The starting design was a nanobody (VHH) of 123 residues, modelled against an MSP domain-containing protein from Thermoprotei. Numbering runs sequentially along each chain shown and follows no antibody scheme.

Target sequence: MGVPEISIERTRSGIRITNRSRDRVRIISVSLSYRYTVASTSSRSDQPYASRIGSEKSSLMRDLDPGSSIDIDFDLPEMLVSAEVVVERGKERHVVSRSFV

Starting design: EVQLVESGGGLVQPGGSLTLSCAASGFTFSRSGMAWYRQAPGKKRELVAYINSDGSTDYMDSVKGRFTISRDNAKNSVYLQMNSLRAEDTAVYYCAKVWQYVRGTGEAIATYWGQGTLVTVSS

In silico complex, binder last:
């Protein structure tokens, strides 16, 4: 079997993960990567802020029927850069990723 | 500095109502998800209600239809209206700033917490 067809879409509030396959799948985990800003510590202090990448992983272990979705809200949805979903079908695990930039 | 201050807890009879309030400061409240959690004696803390910055809500099943979360962005406040209270609702209730929330599951990453307010439902 190939990778299950899973779509990952940006929403106003975060992301939506949809099972586009014909099979029930289990969403094992979701990792969101995002940009954030910190005060600069550079010796070139004409740049008061720096940009960094953070990530947060949620362990879900949730079954998702064909056509069904999971919505994940995030505090700064416009700062999301990518998502990575670990999905299981049968005994096999797959990684599905989406870049938003 | 982020601060969350809960109020409105107290003693109430079964079937009664109570409104909890949470005053927030130190962050951009209007852009943040907020939640109420509770912790009963001897139990793990659990999320009871969530509200997104856009006003959309989610509830755990045990409180759905009885509790209503709301927010007032002008006052930097979040509220929990609790109706038809039961003995099992007795807990310390905490306001929380939520970073990430998985809808329908109660799974969340909360970054800041209030000190809590006690609700006792007893005859």
């Amino acid at each position: 079997m190939g990778v299950p067809e899973i779509s990952i879409e940006r929403t106003r509030s975060g992301i939506r993960i949809t099972n586009r396959s014909r099979d029930r799948v289990r969403i094992i985990s979701v990792s969101l990567s995002y940009r954030y800003t910190v005060a600069s510590t550079s010796s070139r202090s004409d740049q008061p802020y720096a940009s960094r990448i953070g990530s947060e992983k949620s362990s879900l272990m949730r079954d998702l029927d064909p056509g069904s979705s999971i919505d994940i809200d995030f505090d700064l949805p416009e700062m999301l850069v990518s998502a990575e979903v670990v999905v299981e079908r049968g005994k096999e695990r797959h990684v599905v990723s989406r870049s938003f930039v | 500095e982020v601060q969350l201050v809960e109020s409105g807890g107290g003693l109430v009879q079964p079937g009664g109502s109570l409104t909890l309030s949470c005053a927030a400061s130190g962050f951009t409240f209007s852009r943040s998800g907020m939640a109420w959690y509770r912790q009963a004696p001897g139990k793990k803390r659990e999320l009871v209600a969530y509200i997104n910055s856009d006003g959309s809500t989610d509830y755990m099943d045990s409180v759905k239809g009885r509790f209503t979360i709301s927010r007032d962005n002008a006052k930097n406040s979040v509220y929990l209206q609790m109706n038809s209270l039961r003995a099992e609702d007795t807990a310390v209730y905490y306001c929380a700033k939520v970073w990430q929330y998985v809808r329908g599951t109660g799974e969340a990453i909360a970054t800041y917490w209030g000190q809590g307010t006690l609700v006792t439902v007893s005859s």

The binder's CDR3 lay along a target strand, with W99, Y101 and R103 forming backbone-to-backbone hydrogen bonds to target D75, D73 and D71. Its side chains covered target Y34, E56, L60, I72 and F74, while K97 formed a salt bridge with target D75. CDR1 and CDR2 added polar contacts. All structures and effects here are computational: a predicted interface, rather than an assay, decided each outcome. Each variant was made by mutating the incumbent, the best binder design up to that point.

## Variant 1: G33F and R103W

The backbone of binder G33 in CDR1 hydrogen-bonded to target D75, and R103 in CDR3 formed a salt bridge with target D73. Predicted binding by the G33F/R103W variant surpassed that of the starting design, and it became the incumbent.

F33 packed against target S13, D73, F74 and D75. W103 kept the pairing with target D71, replaced the salt bridge with a hydrogen bond and added a backbone hydrogen bond to target R62. Extra aromatic packing probably helped, though neither mutation was tested alone.

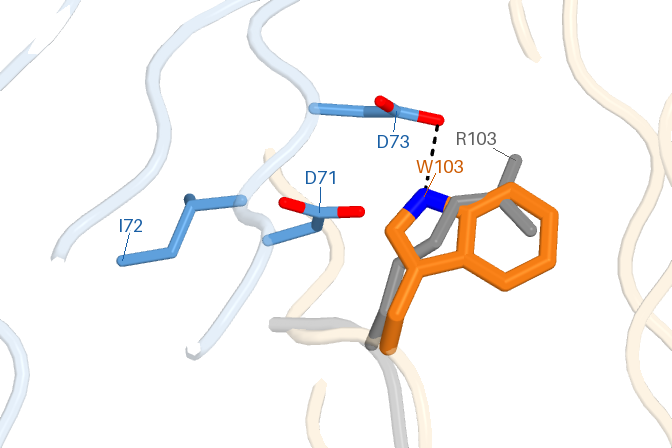
R103W beside target D71, I72 and D73, with the old side chain gray, the new one orange and target residues blue. These views use one predicted model apiece and draw its polar contacts as dashes; a bond that most other predictions lack is treated as absent in the text.

## Variant 2: N52P and Y101L

Binder N52 in CDR2 hydrogen-bonded to target D73, as did the backbone of Y101. Computed against the incumbent, N52P with Y101L was strongly negative for binding. The variant could not be placed reliably. Proline lacks asparagine's amide and constrains the backbone, which may have disturbed CDR2, but losing the tyrosine ring could also have mattered.

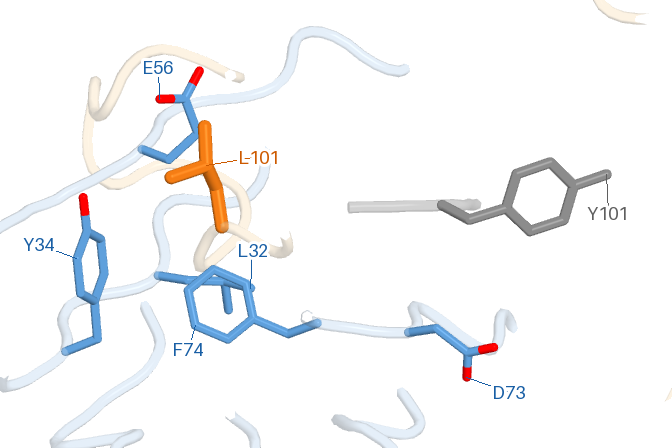
Y101L overlaid on the earlier pose, near target Y34, D73 and F74.

## Variant 3: Y50H and Q100I

Binder Y50 in CDR2 lay against target D73 and hydrogen-bonded to it, while Q100 in CDR3 bonded to target S58 and touched I72. Introduced into the incumbent, Y50H and Q100I produced a large loss in predicted binding. No dependable complex emerged. The shorter histidine might not reach the aspartate, and isoleucine's side chain cannot hydrogen-bond.

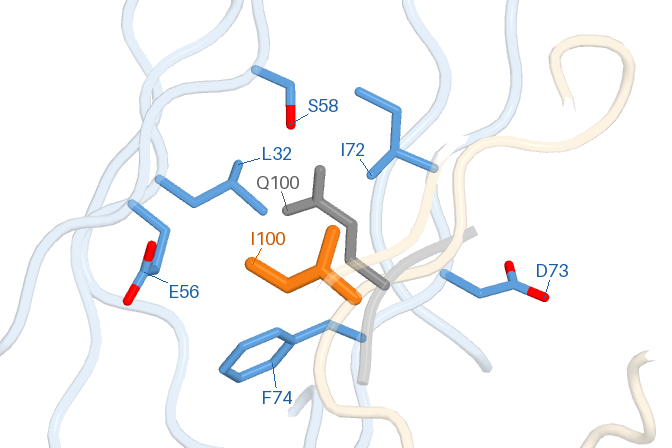
Q100I among target S58, I72 and F74.

## Variant 4: Y101R and G104A

In the binder's CDR3, Y101 paired with the backbone of target D73, and G104 grazed target R62. For the Y101R/G104A variant, the expected strength of binding shrank sharply. Its position on the target was uncertain. Losing either an aromatic ring or glycine's flexibility could have changed the loop's shape.

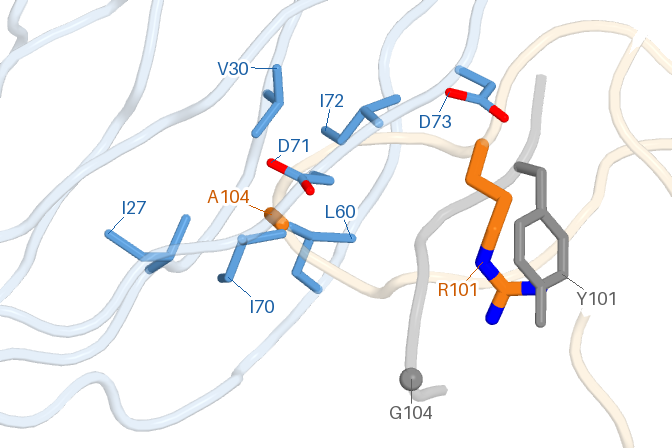
Y101R and G104A overlaid on the earlier pose, near target L60, D71, I72 and D73.

## Variant 5: N52M and D54L

In CDR2, binder N52 bonded to target D73, and D54 only brushed target S13. Modelled binding by the N52M/D54L variant trailed far behind that of the incumbent. No clear binding mode remained. Two hydrophobic side chains were probably a poor match for this polar patch.

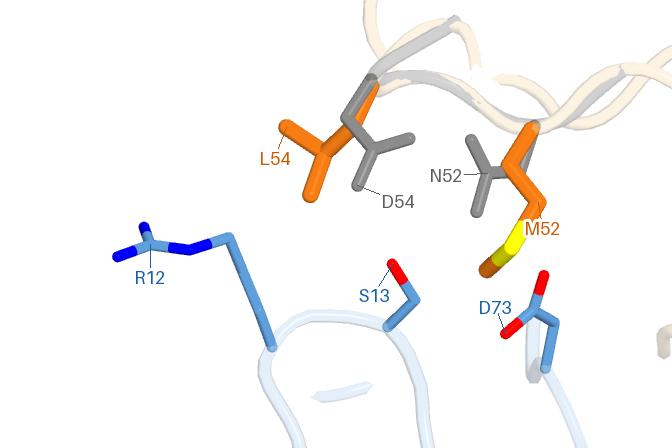
N52M and D54L on the earlier pose, with target R12, S13 and D73.

## Variant 6: S32Y and N52R

Binder S32 in CDR1 had no consistent target contact, whereas N52 held its bond to target D73. The computed outcome of S32Y with N52R was heavily negative for binding relative to the incumbent. The interface was unresolved. Arginine complements aspartate in charge but may have been too long here, and the tyrosine may have crowded CDR1.

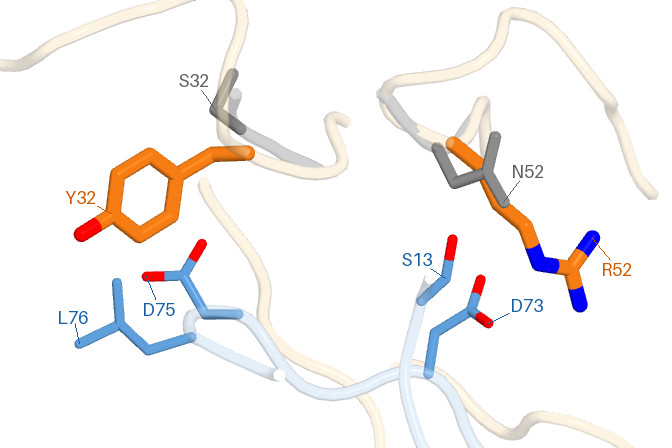
S32Y and N52R on the earlier pose, beside target S13, D73 and D75.

## Variant 7: F33S and G104I

Binder F33 covered target S13 and D73 through D75, while G104 lightly touched target R62. In the incumbent, F33S and G104I produced a steep drop in predicted binding. The nanobody had no trustworthy placement. Serine would give up the ring's packing, and a branched residue in place of glycine could strain CDR3.

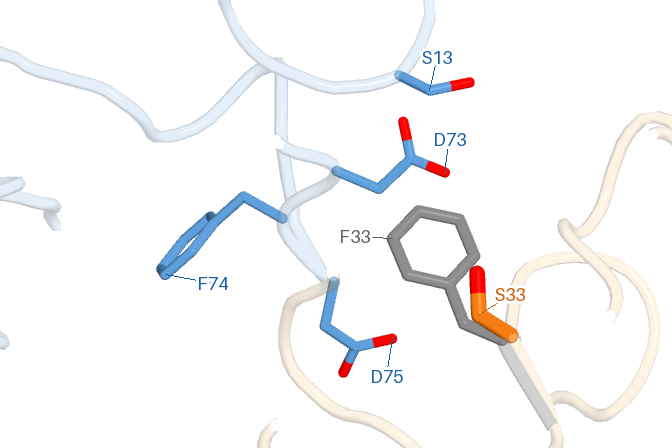
F33S superimposed on the earlier pose, with target S13, D73, F74 and D75.

## Variant 8: W99F

Binder W99 in CDR3 rested on target Y34, F74 and D75 and paired with the D75 backbone. For the W99F variant, the predicted strength of binding grew, making it the new incumbent.

F99 kept those contacts and also reached target E56, as tryptophan had in the starting design. The smaller ring probably fitted this partly aromatic surface more comfortably while leaving the backbone pairing intact.

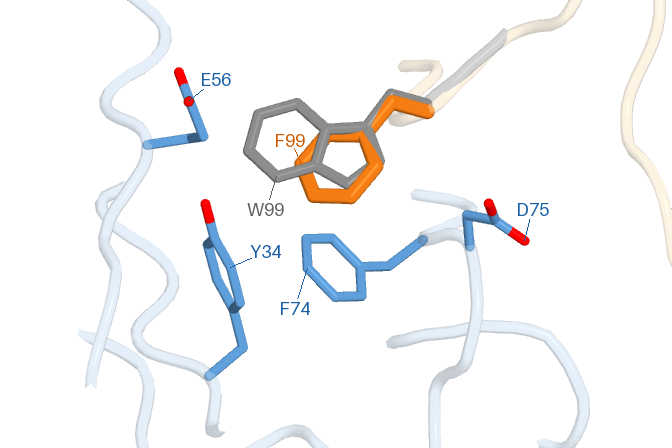
W99F against target Y34, E56, F74 and D75.

## Variant 9: F33V and Q100R

Binder F33 lay over target S13 and D73 through D75, and Q100 contacted target S58, I72 and F74. Predicted binding by the F33V/Q100R variant fell far short of the incumbent's. No reliable contacts could be assigned. Valine may have been too small to replace the ring, and arginine would bring a charge close to hydrophobic target residues.

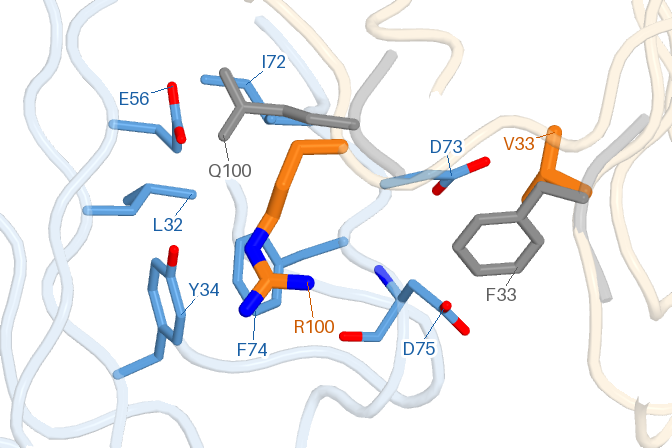
Q100R and F33V on the earlier pose, near target E56, I72, F74 and D75.

## Variant 10: R31W

Binder R31 in CDR1 formed a salt bridge with target E78. Computed against the incumbent, R31W was negative for binding. W31 made no lasting contact with the target, so the mutation apparently gave up a charge pair without gaining any packing in return.

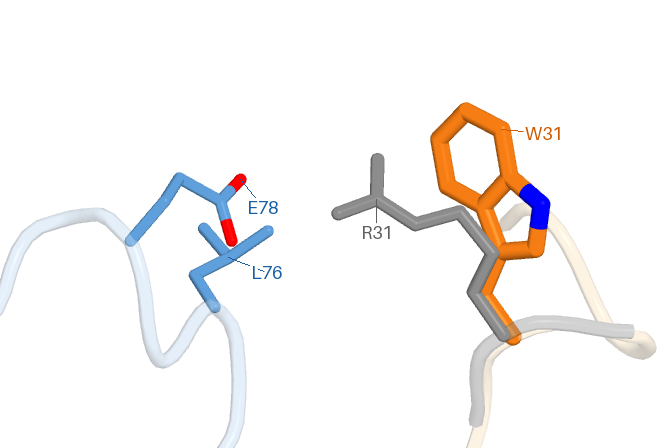
R31W near target L76 and E78.

## Variant 11: F99W and W103P

Binder F99 sat against target Y34, E56, F74 and D75, while W103 engaged target R62, D71 and D73. Introducing F99W and W103P into the incumbent produced a large loss in modelled binding.

No convincing complex formed. Because F99W was a reversion, this sequence differed from variant 1 only by W103P, which points to the proline. Lacking a backbone NH, it probably could not maintain the pairing with target D71.

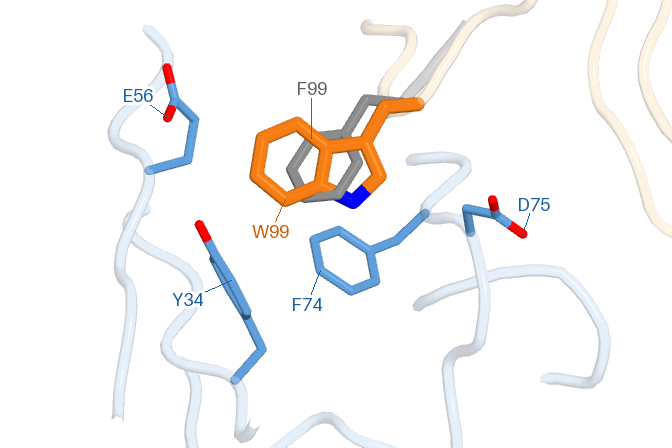
F99W with target Y34, E56, F74 and D75.

## Variant 12: V98I and T105G

In CDR3, binder V98 just reached target D75, and T105 leaned on target R62. For the V98I/T105G variant, the computed strength of binding grew, and both mutations were carried forward.

I98 still only grazed target D75, and G105 had little contact with target R62, so the contacts do not explain the gain. Better internal packing or a more relaxed turn is possible.

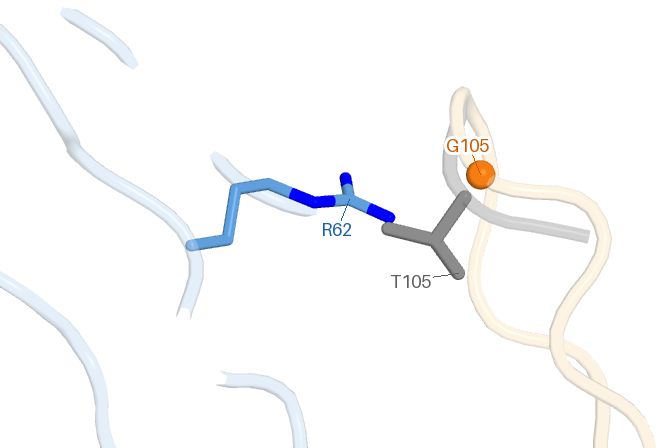
T105G beside target R62.

## Variant 13: I109A

Binder I109, late in CDR3, packed against target E56. Expected binding by the I109A variant lagged far behind that of the incumbent. The bound orientation became uncertain. So large an effect suggests that isoleucine's bulk supported the loop as well as touching the target.

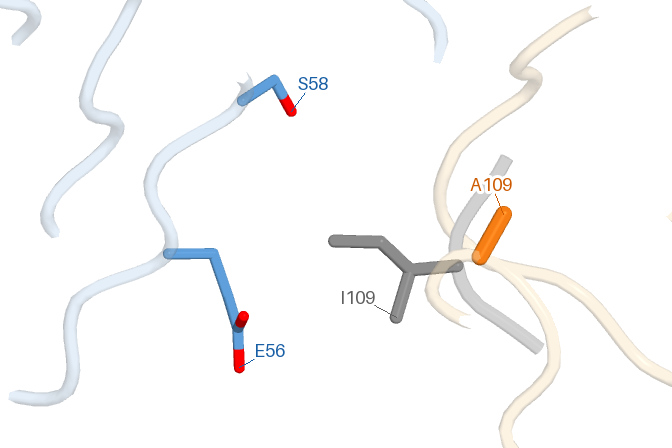
I109A overlaid on the earlier pose, with target E56 and S58.

## Variant 14: Q100I and W103S

Binder Q100 bonded to target S58 and touched I72 and F74, while W103 lay across target D71 and D73. Against the incumbent, the computed effect of Q100I with W103S was negative for binding.

I100 packed against target E56 and F74 but lost S58 and I72. S103 kept the backbone bonds to target R62 and D71 and added a bond to D71, but lost D73. The surviving pairing probably held the pose, and either set of lost contacts could explain the decline.

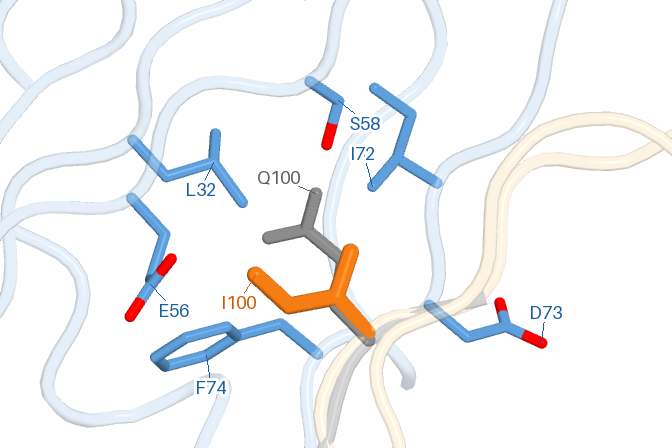
Q100I near target E56, S58, I72 and F74.

## Variant 15: Y101V

Binder Y101 met the target through backbone pairing with D73. On its own, Y101V produced a major loss in predicted binding relative to the incumbent. The variant found no well-defined position. The backbone contact does not explain this, since valine can make it too. The tyrosine ring may instead have braced CDR3 within the nanobody.

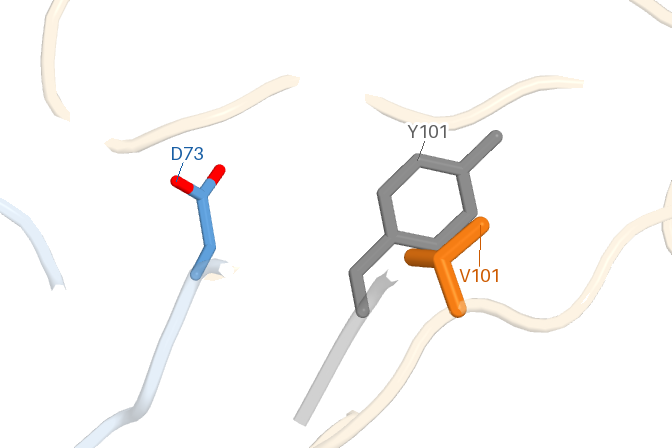
Y101V on the earlier pose, beside target D73.

## Variant 16: V102L

Binder V102 in CDR3 nestled against target L60 and I72. For the V102L variant, the modelled strength of binding shrank greatly. Its docking was unreliable. Leucine is also hydrophobic, so the site probably depended on valine's compact size or its β-branching, which favors an extended backbone.

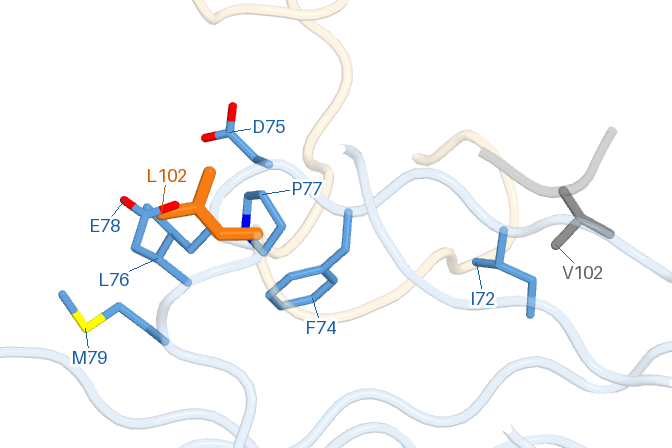
V102L superimposed on the earlier pose, with target I72, F74 and neighboring residues.

## Variant 17: F33P and V102T

Binder F33 covered target S13 and D73 through D75, and V102 touched target L60 and I72. Predicted binding by the F33P/V102T variant trailed the incumbent's by a wide margin. No credible interface remained. Proline would remove the aromatic packing, while threonine would put a hydroxyl against a hydrophobic patch, and either could be responsible.

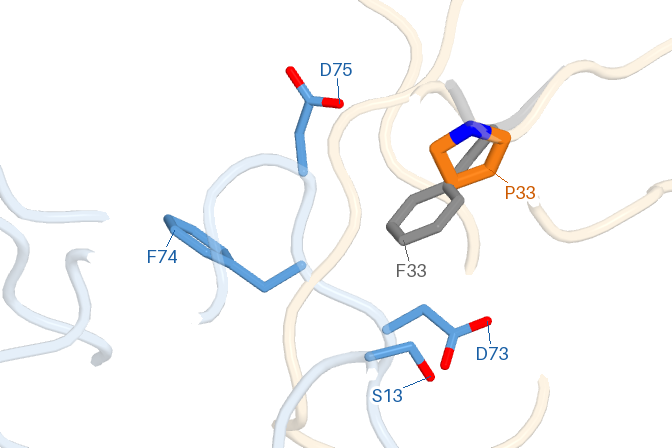
F33P on the earlier pose, with target S13, D73, F74 and D75.

## What the target wants from a binder

The best design was variant 12, carrying G33F, V98I, W99F, R103W and T105G. Its predicted binding was far better than the starting design's, and its interface was modelled with confidence.

Final design: EVQLVESGGGLVQPGGSLTLSCAASGFTFSRSFMAWYRQAPGKKRELVAYINSDGSTDYMDSVKGRFTISRDNAKNSVYLQMNSLRAEDTAVYYCAKIFQYVWGGGEAIATYWGQGTLVTVSS

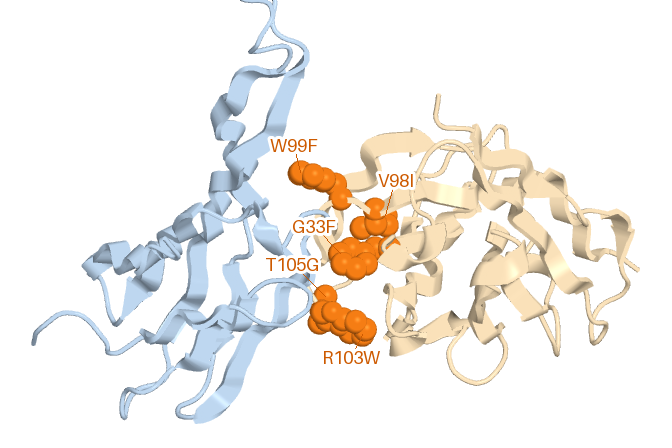
The final complex, with the target pale blue, the binder pale orange and side chains that differ from the start as orange spheres.

The predictions favored an extended CDR3 whose positions 99, 101 and 103 paired with the backbone of target D75, D73 and D71. Side-chain fit mattered along this stretch. They preferred phenylalanine to tryptophan at binder position 99, against target Y34 and F74, along with tyrosine at 101, compact valine at 102 against target L60 and I72, and bulky isoleucine at 109 against target E56.

The favored designs also had aromatic residues at binder positions 33 and 103, and polar groups directed at the target: Y50 and N52 toward D73, and Q100 toward S58. These preferences came from paired mutations, so individual contributions are less certain. Binder K97 kept its salt bridge with target D75 but was never varied. Arginine was preferred to tryptophan at binder position 31, although its salt bridge was not among the final contacts.

The predictions argued against proline in the paired strand, hydrophobic replacement of the polar CDR2 residues, and trimming binder Y101 or I109. At the closely fitted position 102, even the conservative step from valine to leucine was strongly disfavored.